Charge and Packing at the Phe52 Face of an Aldehyde Dehydrogenase

Phe52 was the only aromatic residue of the target at this site. It lay on a strand beside Asp51, in a surface otherwise rich in acids: Asp36, Glu40 and Asp44 on a helix, Glu47 in a loop, Glu62 and Glu64 on strands, and Asp66 in a loop. Arg10, Arg32 and Arg33 supplied the positive charge. The target was an aldehyde dehydrogenase, or possibly one domain of it.

Target sequence: MAYDIKMESRHTAKVACRLIPSASAIGTCASRRALDEAVEGIADKYEIGGDFTSTSVFYTVEFESDTSTELVSKAARDFTRWLAGRKDFCKA

The binder was a minibinder of 87 residues. Its helix 1 carried Phe16, which lay against Phe52, and a row of arginines facing the acids; its helix 2 faced the strands and Asp66.

Starting design: SRRRELEEQLRSRLAFFRRFMARLIEWHRRDPARSPESLARYAARAYERVVEEVNSSQFGVVSDEVKREVLREAHSLFTAAARELLA

This is the structural model for those sequences.
């Protein structure tokens, strides 16, 4: 199922997702690390803010820019594409 | 143990934060004309998220010593980054 991207006024975009422990072939620790590396790599690509918060298996990933709605939108789409290629995460 | 797993998660979160502070400094050095105030805001928001996460109920079983250690290091990293960005 497709993921939702929420656009906010400070040029932000958020993506919510959930880790599926039983689907993590590499172990949940490695799945979490893969997510943080994906956020880091995408944010670095566009040289924008990229971070996340999590509770248990639930993540909210946020990209932010002081200058460009387009960059945060692109970053969020890249991240949903990364998620779509994974078996260990799903829509929150 | 569950406590050890959560301690590892906090240390991993700190490592992510450390790398992000390093990236902000690198972006500033590469392009000094880029707004240092914007980069400092990215740093401050990330720091605030670390503080909020460490103090959240999901890490309640983690020892206060580990939490203080993580917060102390995050504060040190943030302070150093802000100083360089706004120098």
């Amino acid at each position: 199922m497709a993921y939702d991207i929420k656009m906010e006024s400070r040029h932000t975009a958020k993506v919510a997702c959930r880790l599926i422990p039983s689907a993590s072939a590499i172990g949940t620790c490695a799945s979490r690390r893969a997510l943080d590396e994906a956020v880091e790599g995408i944010a670095d690509k566009y040289e924008i803010g990229g971070d996340f918060t999590s509770t248990s298996v639930f993540y909210t990933v946020e990209f932010e820019s002081d200058t460009s709605t387009e960059l945060v939108s692109k970053a969020a789409r890249d991240f949903t594409r990364w998620l779509a290629g994974r078996k260990d995460f799903c829509k929150a | 143990s569950r406590r050890r797993e959560l301690e590892e998660q906090l240390r991993s979160r700190l490592a992510f934060f450390r790398r992000f502070m390093a990236r902000l400094i690198e972006w500033h050095r590469r392009d000094p004309a880029r707004s240092p105030e914007s980069l400092a805001r990215y740093a401050a928001r990330a720091y605030e998220r670390v503080v909020e996460e460490v103090n959240s109920s999901q890490f309640g079983v983690v020892s206060d010593e580990v939490k203080r250690e993580v917060l102390r290091e995050a504060h040190s990293l943030f302070t150093a980054a802000a100083r360089e960005l706004l120098a």

Structures and binding effects alike were computed from modelled interfaces, not measured. Each mutant was built on the running best, the highest-ranked design up to that point.

1. The first mutant combined three substitutions in the binder: Trp27 to Tyr on helix 1, Arg49 to Met on helix 2, and Gln58 to Asn in the loop after it. It ranked far lower than the starting design, which remained the running best. Trp27 had hydrogen-bonded to target Asp44 and covered Glu47 and Ile48; Arg49 had formed salt bridges with Asp51 and Glu62; Gln58 had hydrogen-bonded to the backbone of Ser54 and Ser56. None of the replacements had a reliably predicted placement. Methionine has no charge to offer the two acids, which may have contributed, but the three effects could not be separated.

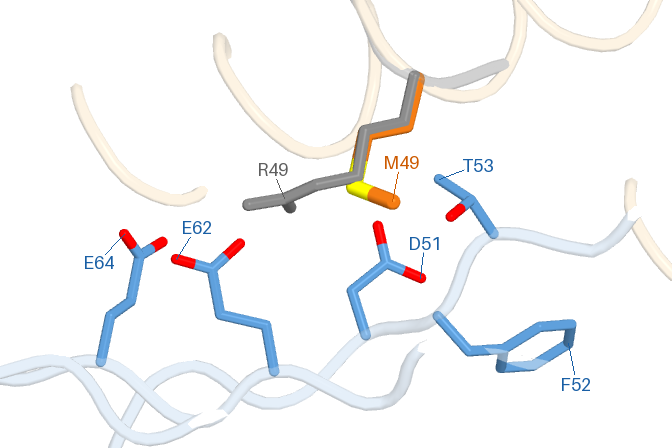
Arg49 to Met in close-up, laid onto the earlier design's pose, with the old side chain gray, the new one orange, and target residues Asp51, Phe52, Thr53, Glu62 and Glu64 blue. Dashes in these pictures mark polar contacts in a single prediction; some don't hold up in repeat predictions, and the text doesn't count them.

2. Arg23 to Asn on helix 1, Arg34 to Met in the loop between the helices, and Ser38 to His at the start of helix 2 were made together. The mutant ranked far lower, and the running best was unchanged. Before the change, Arg23 had paired with target Glu40 and lain along Asp44, Arg34 had paired with Glu47, and Ser38 had hydrogen-bonded to Asp66. The model gave no dependable position for the new side chains. Two positive charges facing acids had been removed, a likely though unisolated cause.

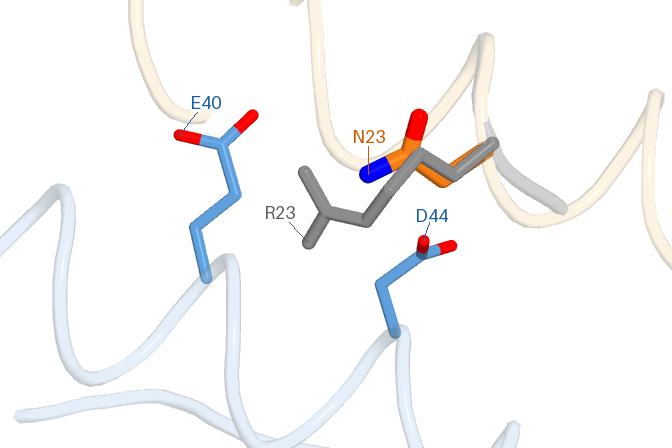
Arg23 to Asn in close-up, laid onto the earlier design's pose, with target residues Glu40 and Asp44.

3. The next mutant carried Phe16 to Ile and Arg23 to Ala, both on helix 1. Its predicted rank was far lower, so the starting design was kept. Phe16 had rested against target Asp36, Glu40, Asp51 and Phe52, while Arg23 had held its salt bridge with Glu40. Neither replacement could be placed with confidence. The pair removed an aromatic ring and a positive charge at once, and the mutant could not show which loss mattered more.

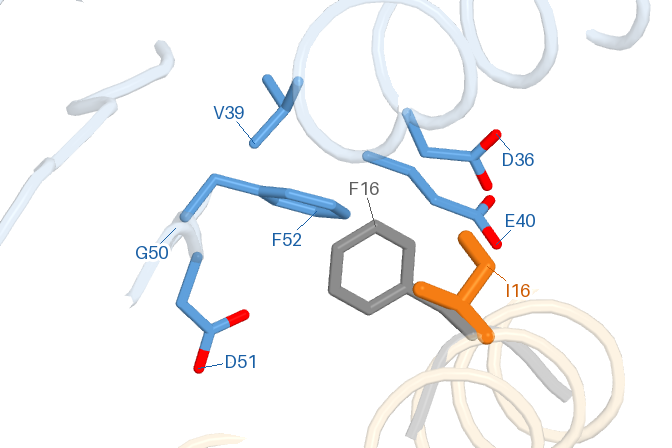
Phe16 to Ile in close-up, laid onto the earlier design's pose, with target residues Asp36, Val39, Glu40, Gly50, Asp51 and Phe52.

4. Arg23 to Tyr was tested alone. It ranked far lower, and the running best stood. The arginine had paired with target Glu40 and lain against Asp44; the tyrosine had no trustworthy modelled contacts. As a single substitution, this isolated the position. Tyrosine is large but uncharged, so the loss of positive charge beside two acids was the probable reason.

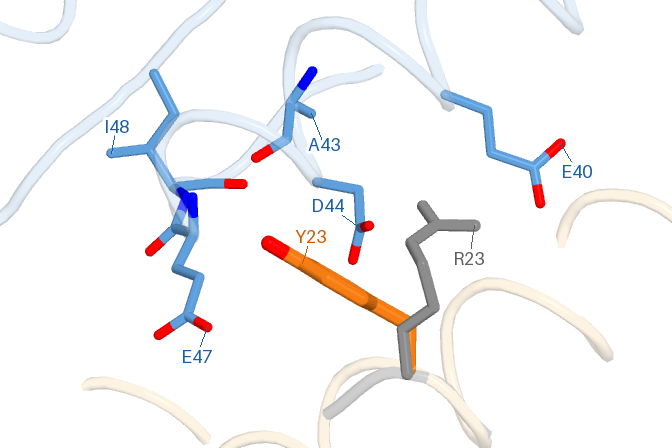
Arg23 to Tyr in close-up, laid onto the earlier design's pose, with target residues Glu40, Ala43, Asp44, Glu47 and Ile48.

5. Ser38 to Lys was a single substitution at the start of helix 2. The mutant ranked higher and became the running best. Serine had hydrogen-bonded to target Asp66 and touched it; lysine still lay against Asp66 and hydrogen-bonded to its backbone. Elsewhere, Phe20 gained contact with Asp51, while Arg45 lost its packing against Glu64. A positive charge near Asp66 may have helped, although no salt bridge was modelled.

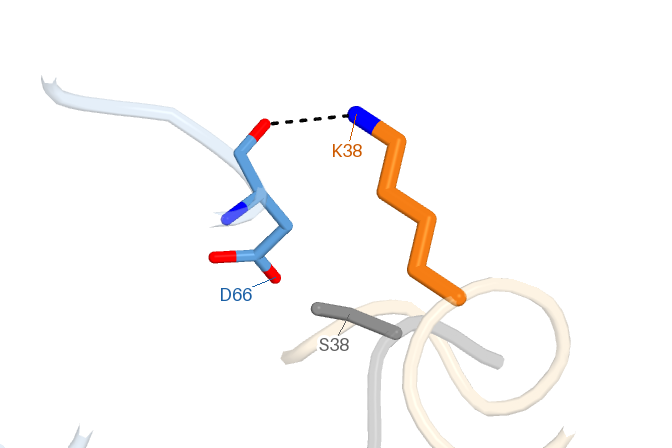
Ser38 to Lys in close-up, with target residue Asp66.

6. Tyr42 to Arg, on helix 2, was made alone in the Lys38 design. It ranked far lower, and the running best was retained. Tyr42 had covered target Gly49, Glu64 and Ser65 and hydrogen-bonded to the backbone of Glu64 and Asp66. No secure placement was found for the arginine. Its charge should have suited Glu64 and Asp66, so charge did not explain the result; lost packing by the tyrosine was one possibility.

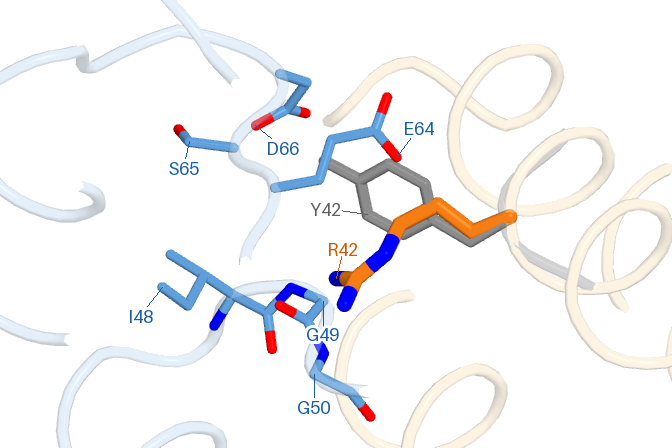
Tyr42 to Arg in close-up, laid onto the earlier design's pose, with target residues Ile48, Gly49, Gly50, Glu64, Ser65 and Asp66.

7. Three helix 1 substitutions, Gln9 to Arg, Ser12 to Asp and Leu24 to Ile, were combined. This mutant ranked higher and replaced the running best. Arg9 kept the contact that Gln9 had made with target Arg32, despite the like charges. Ser12 had hydrogen-bonded to Asp36, whereas Asp12 formed a salt bridge with Arg33. Residue 24 had no steady target contact before or after, and Glu8 gained contact with Cys29. The new pairing of opposite charges at Arg33 was a plausible contributor, but the substitutions were not tested apart.

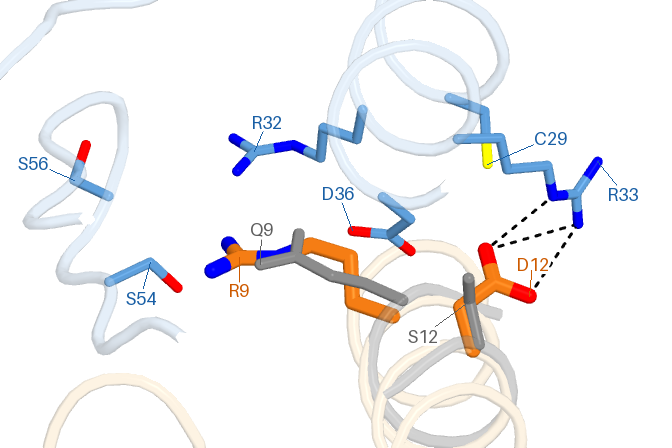
Gln9 to Arg and Ser12 to Asp in close-up, with target residues Cys29, Arg32, Arg33, Asp36, Ser54 and Ser56.

8. Trp27 to Ile was introduced alone near the end of helix 1. It ranked far lower, leaving the running best in place. The tryptophan had covered target Glu47 and Ile48, but the isoleucine's position was not predicted reliably. Isoleucine is smaller and may have covered less of this surface; in this version of the binder, at least, the exchange was not tolerated.

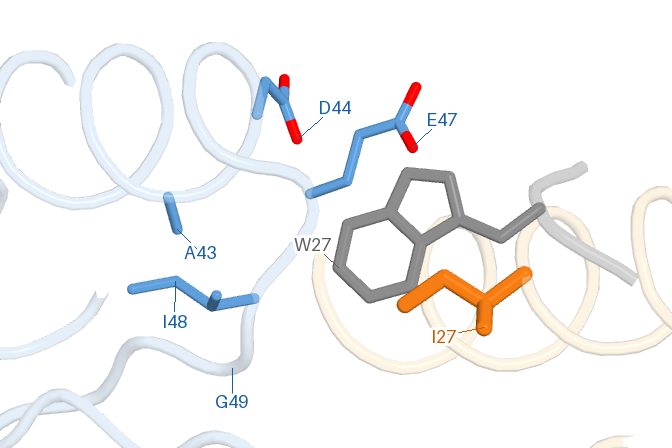
Trp27 to Ile in close-up, with target residues Ala43, Asp44, Glu47, Ile48 and Gly49.

9. On helix 2, Lys38 to Ala and Tyr42 to Leu were made together. The mutant ranked higher and became the running best. Ala38 still touched target Asp66 but lost lysine's hydrogen bond to its backbone. Leu42 kept the packing on Gly49 and Glu64 while giving up tyrosine's contact with Ser65 and its backbone hydrogen-bonding partners, Glu64 and Asp66. The listed contacts became fewer, so they did not explain the gain, nor could it be assigned to either substitution.

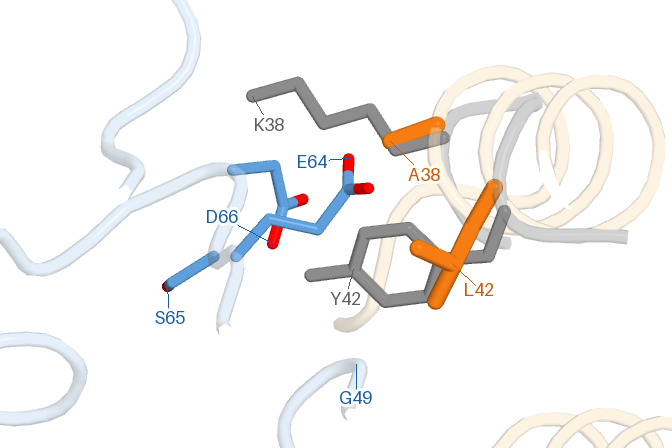
Tyr42 to Leu and Lys38 to Ala in close-up, with target residues Gly49, Glu64, Ser65 and Asp66.

10. Ser35 to Lys changed the loop between the helices. It ranked level with the running best, which was not replaced. Ser35 had made only marginal contact with target Asp66, and Lys35 made no lasting one. Ala38 also lost its contact with Asp66, and Leu42 its contact with Gly49. Lysine's charge was suited to an acid, but without a steady contact it probably had little effect.

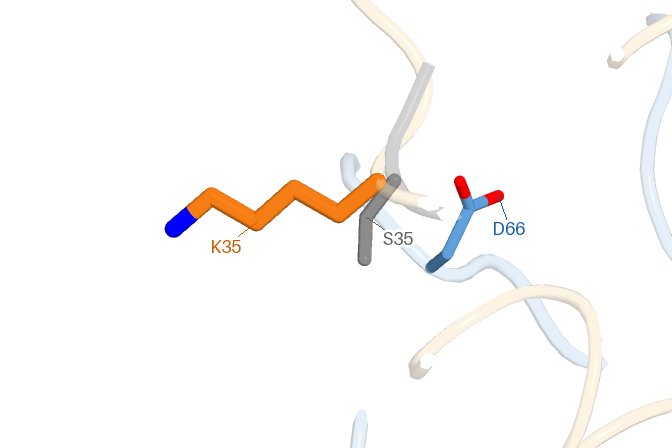
Ser35 to Lys in close-up, with target residue Asp66.

11. Glu5 to Met and Phe16 to Tyr on helix 1 were joined with Ala38 to Ile on helix 2. The mutant ranked far lower, so the running best was kept. Met5 gained contact with target Cys29, and Ile38 stayed against Asp66. Tyr16 still lay against Asp36, Glu40, Asp51 and Phe52 and hydrogen-bonded to the backbone of Gly50, but lost contact with Val39. Most contacts survived, so they did not account for so large a drop, and no single substitution could be blamed here.

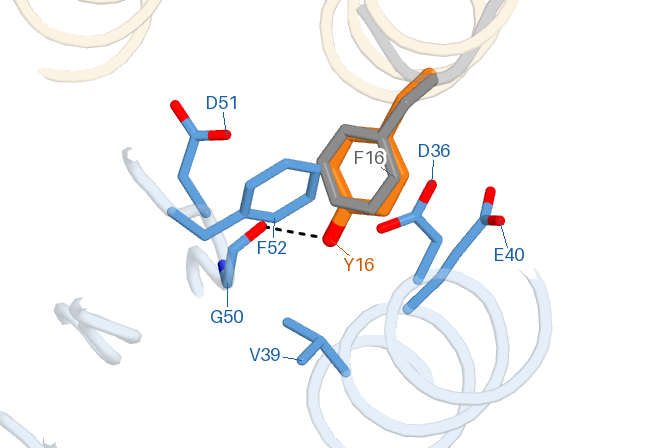
Phe16 to Tyr in close-up, with target residues Asp36, Val39, Glu40, Gly50, Asp51 and Phe52.

12. Three arginines were replaced at once: Arg30 to Lys on helix 1, and Arg45 to Tyr and Arg49 to His on helix 2. This mutant ranked far lower and was not carried forward. Arg30 had paired with target Glu47, Arg45 with Glu64, and Arg49 with Asp51, Glu62 and Glu64. Arg45 had also sat near the like-charged Arg10. The replacements lacked a dependable pose. Weakened charge pairing on helix 2 was a reasonable inference, since tyrosine is uncharged and histidine mostly so, but the shares remained unknown.

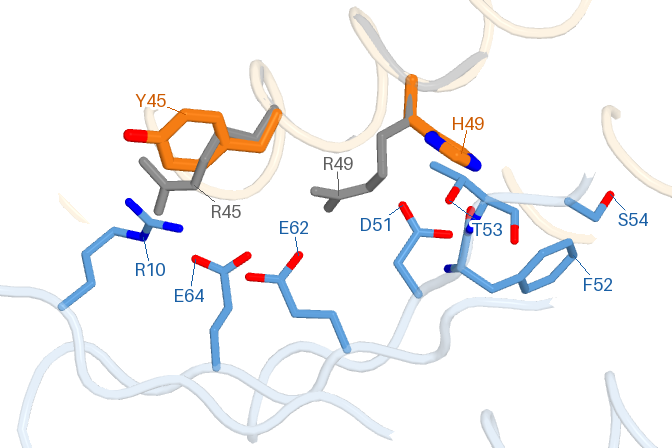
Arg49 to His and Arg45 to Tyr in close-up, laid onto the earlier design's pose, with target residues Arg10, Asp51, Phe52, Thr53, Ser54, Glu62 and Glu64.

13. Trp27 to Ile was made again, now with Ala46 to Gly on helix 2. The mutant ranked level with the running best, which stayed in place. Ile27 kept contact with target Glu47 but lost Ile48, while residue 46 remained at the fringe of Asp51. Phe20 moved its contact from Gly49 to Gly50, Asp12 no longer lay against Arg33, and Glu53 lost a hydrogen bond to Ser54. Isoleucine was thus tolerated in this context, unlike in mutant 8. The binder now also differed at residues 38, 42 and 46, and the contacts did not show which difference mattered.

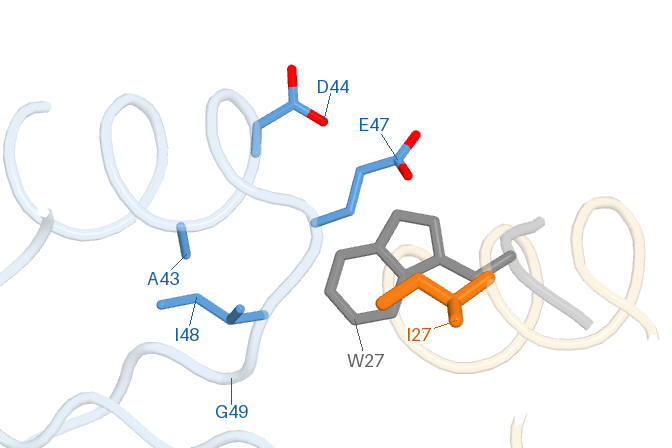
Trp27 to Ile in close-up, with target residues Ala43, Asp44, Glu47, Ile48 and Gly49.

14. Trp27 to His was tested alone. It ranked level, and the running best did not change. Like isoleucine in the previous mutant, histidine kept contact with target Glu47 and lost Ile48; Arg23 also lost its packing against Asp44. The contact with Ile48 therefore seemed dispensable in this version of the binder.

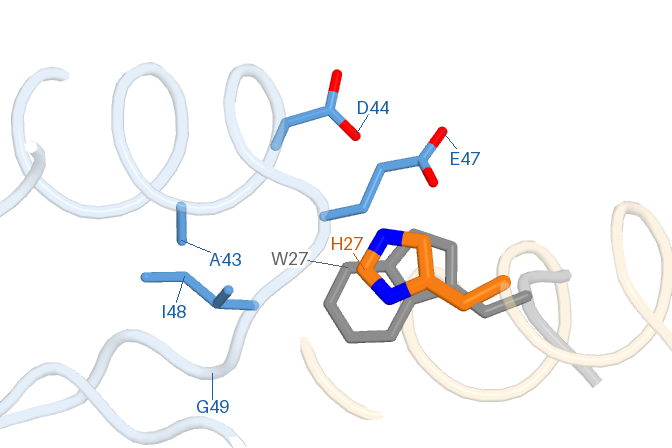
Trp27 to His in close-up, with target residues Ala43, Asp44, Glu47, Ile48 and Gly49.

15. Glu8 to Lys and Arg19 to Met on helix 1 were combined with Arg34 to Glu in the loop. The mutant ranked far lower, and the running best held. Glu8 had paired with target Arg33, Arg19 with Glu40, and Arg34 had hydrogen-bonded to the backbone of Glu47. No new contacts could be assigned with confidence. Two substitutions set like charges against each other and the third removed a charge pair, which probably worked against binding, in unknown proportions.

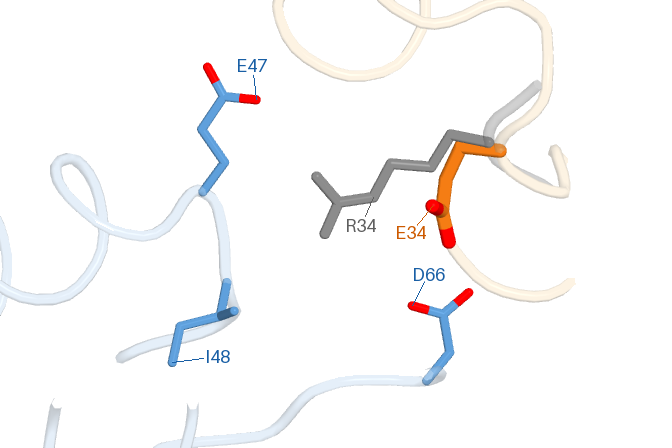
Arg34 to Glu in close-up, laid onto the earlier design's pose, with target residues Glu47, Ile48 and Asp66.

16. Glu8 to Leu on helix 1 was joined with Ala38 to Lys and Leu42 to Phe on helix 2. The mutant ranked level, and the running best was retained. Leu8 gave up the salt bridge with target Arg33 and kept only slight contact with it and Cys29. Lys38 regained the hydrogen bond to the backbone of Asp66. Phe42 covered Glu64, Ser65 and Asp66 but left Gly49. Losses and gains may have offset each other, though the combination did not prove it.

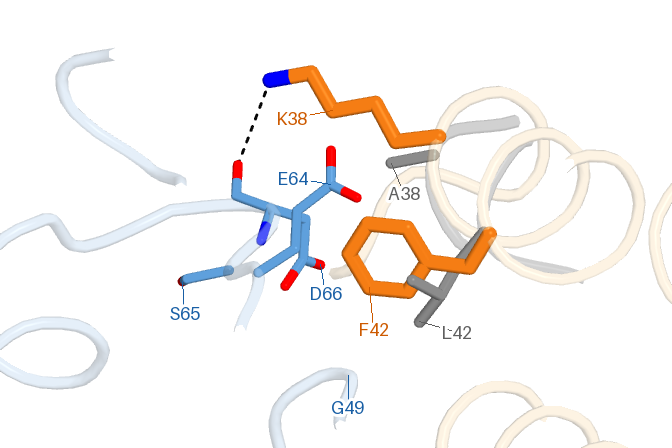
Leu42 to Phe and Ala38 to Lys in close-up, with target residues Gly49, Glu64, Ser65 and Asp66.

17. Phe16 to Tyr was now made alone. It ranked far lower, so the phenylalanine design remained the running best. Phe16 had rested against target Asp36, Val39, Glu40, Asp51 and Phe52; Tyr16 kept only Glu40 and added a hydrogen bond to the backbone of Gly50. Arg23 gained a salt bridge with Asp44, yet Asp12 lost its packing on Arg33 and Phe20 its contact with Asp51. The added polar hydroxyl probably suited this packed position poorly.

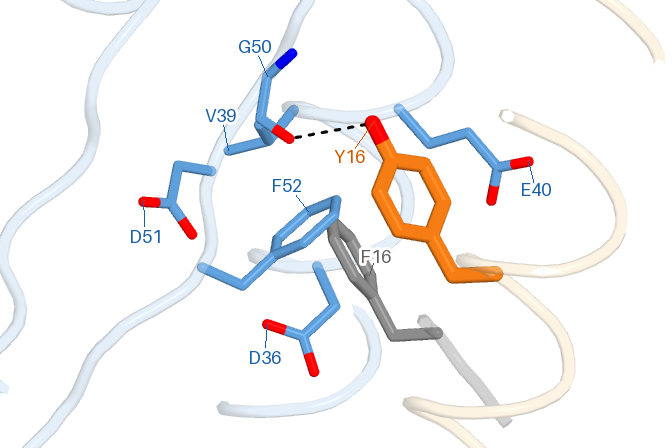
Phe16 to Tyr in close-up, with target residues Asp36, Val39, Glu40, Gly50, Asp51 and Phe52.

18. Arg9 to Asp and Trp27 to Lys, both on helix 1, formed a double mutant. It ranked far lower and did not displace the running best. Arg9 had lain against target Arg32 despite their like charges, and Trp27 had covered Glu47 and Ile48. The new side chains had no reliable placement. By charge alone, aspartate should have suited Arg32 and lysine Glu47, so simple charge matching did not explain the result.

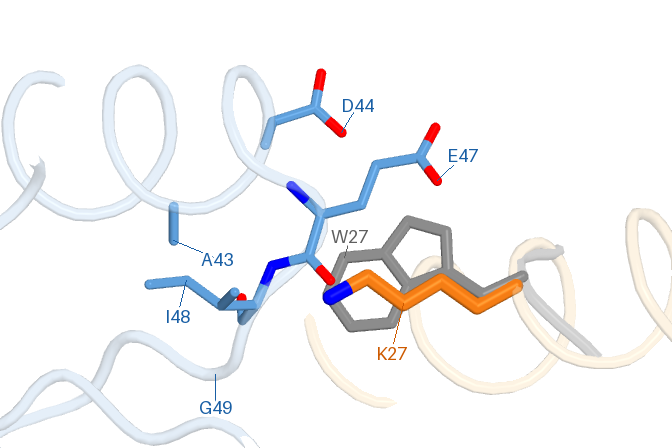
Trp27 to Lys in close-up, laid onto the earlier design's pose, with target residues Ala43, Asp44, Glu47, Ile48 and Gly49.

The overall best was therefore the mutant of paragraph 9, predicted to rank far higher than the starting design. It differed from the start by Arg9, Asp12, Ile24, Ala38 and Leu42.

Final design: SRRRELEERLRDRLAFFRRFMARIIEWHRRDPARSPEALARLAARAYERVVEEVNSSQFGVVSDEVKREVLREAHSLFTAAARELLA

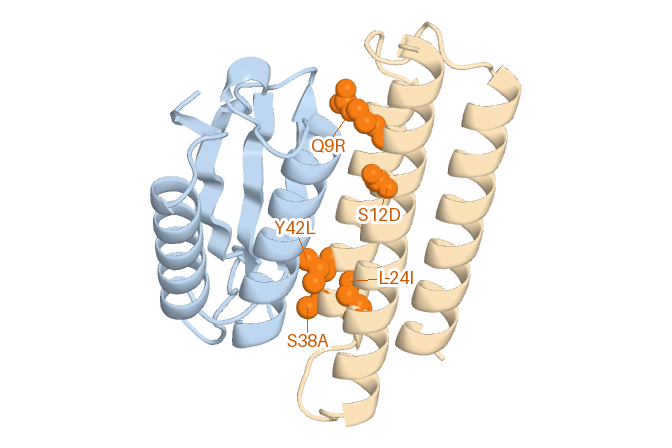
The whole final complex, with the target pale blue, the binder pale orange, and the side chains that differ from the start shown as orange spheres.

What this target wanted, according to the predictions, was a binder with a nonpolar aromatic anchor surrounded by well-placed positive charge. Position 16 favored phenylalanine against Phe52 and its neighbors; tyrosine alone ranked far lower. Position 23 favored arginine facing Glu40 and Asp44, and uncharged tyrosine there was strongly disfavored. Arginines 19, 30, 34, 45 and 49 also faced acids or their backbone and were best kept, although their replacements were tested only in combinations. Arg13, which met Asp51 and Phe52, was never varied.

Near Arg33, aspartate at position 12 was a sensible choice, with its benefit shared among three substitutions. Position 42 favored a side chain that packed: leucine served well alongside Ala38, phenylalanine was tolerated in a combination, and arginine alone ranked far lower. Position 38 was flexible: lysine improved on serine, yet alanine was at home in the best design. Position 27 accepted histidine, and isoleucine alongside Gly46, only in the later version of the binder.

The predictions favored avoiding the loss of arginines that face acids, polar additions at Phe16, and the assumption that a matching charge is enough. Arginine at position 42 should have suited its acidic neighbors and still ranked far lower.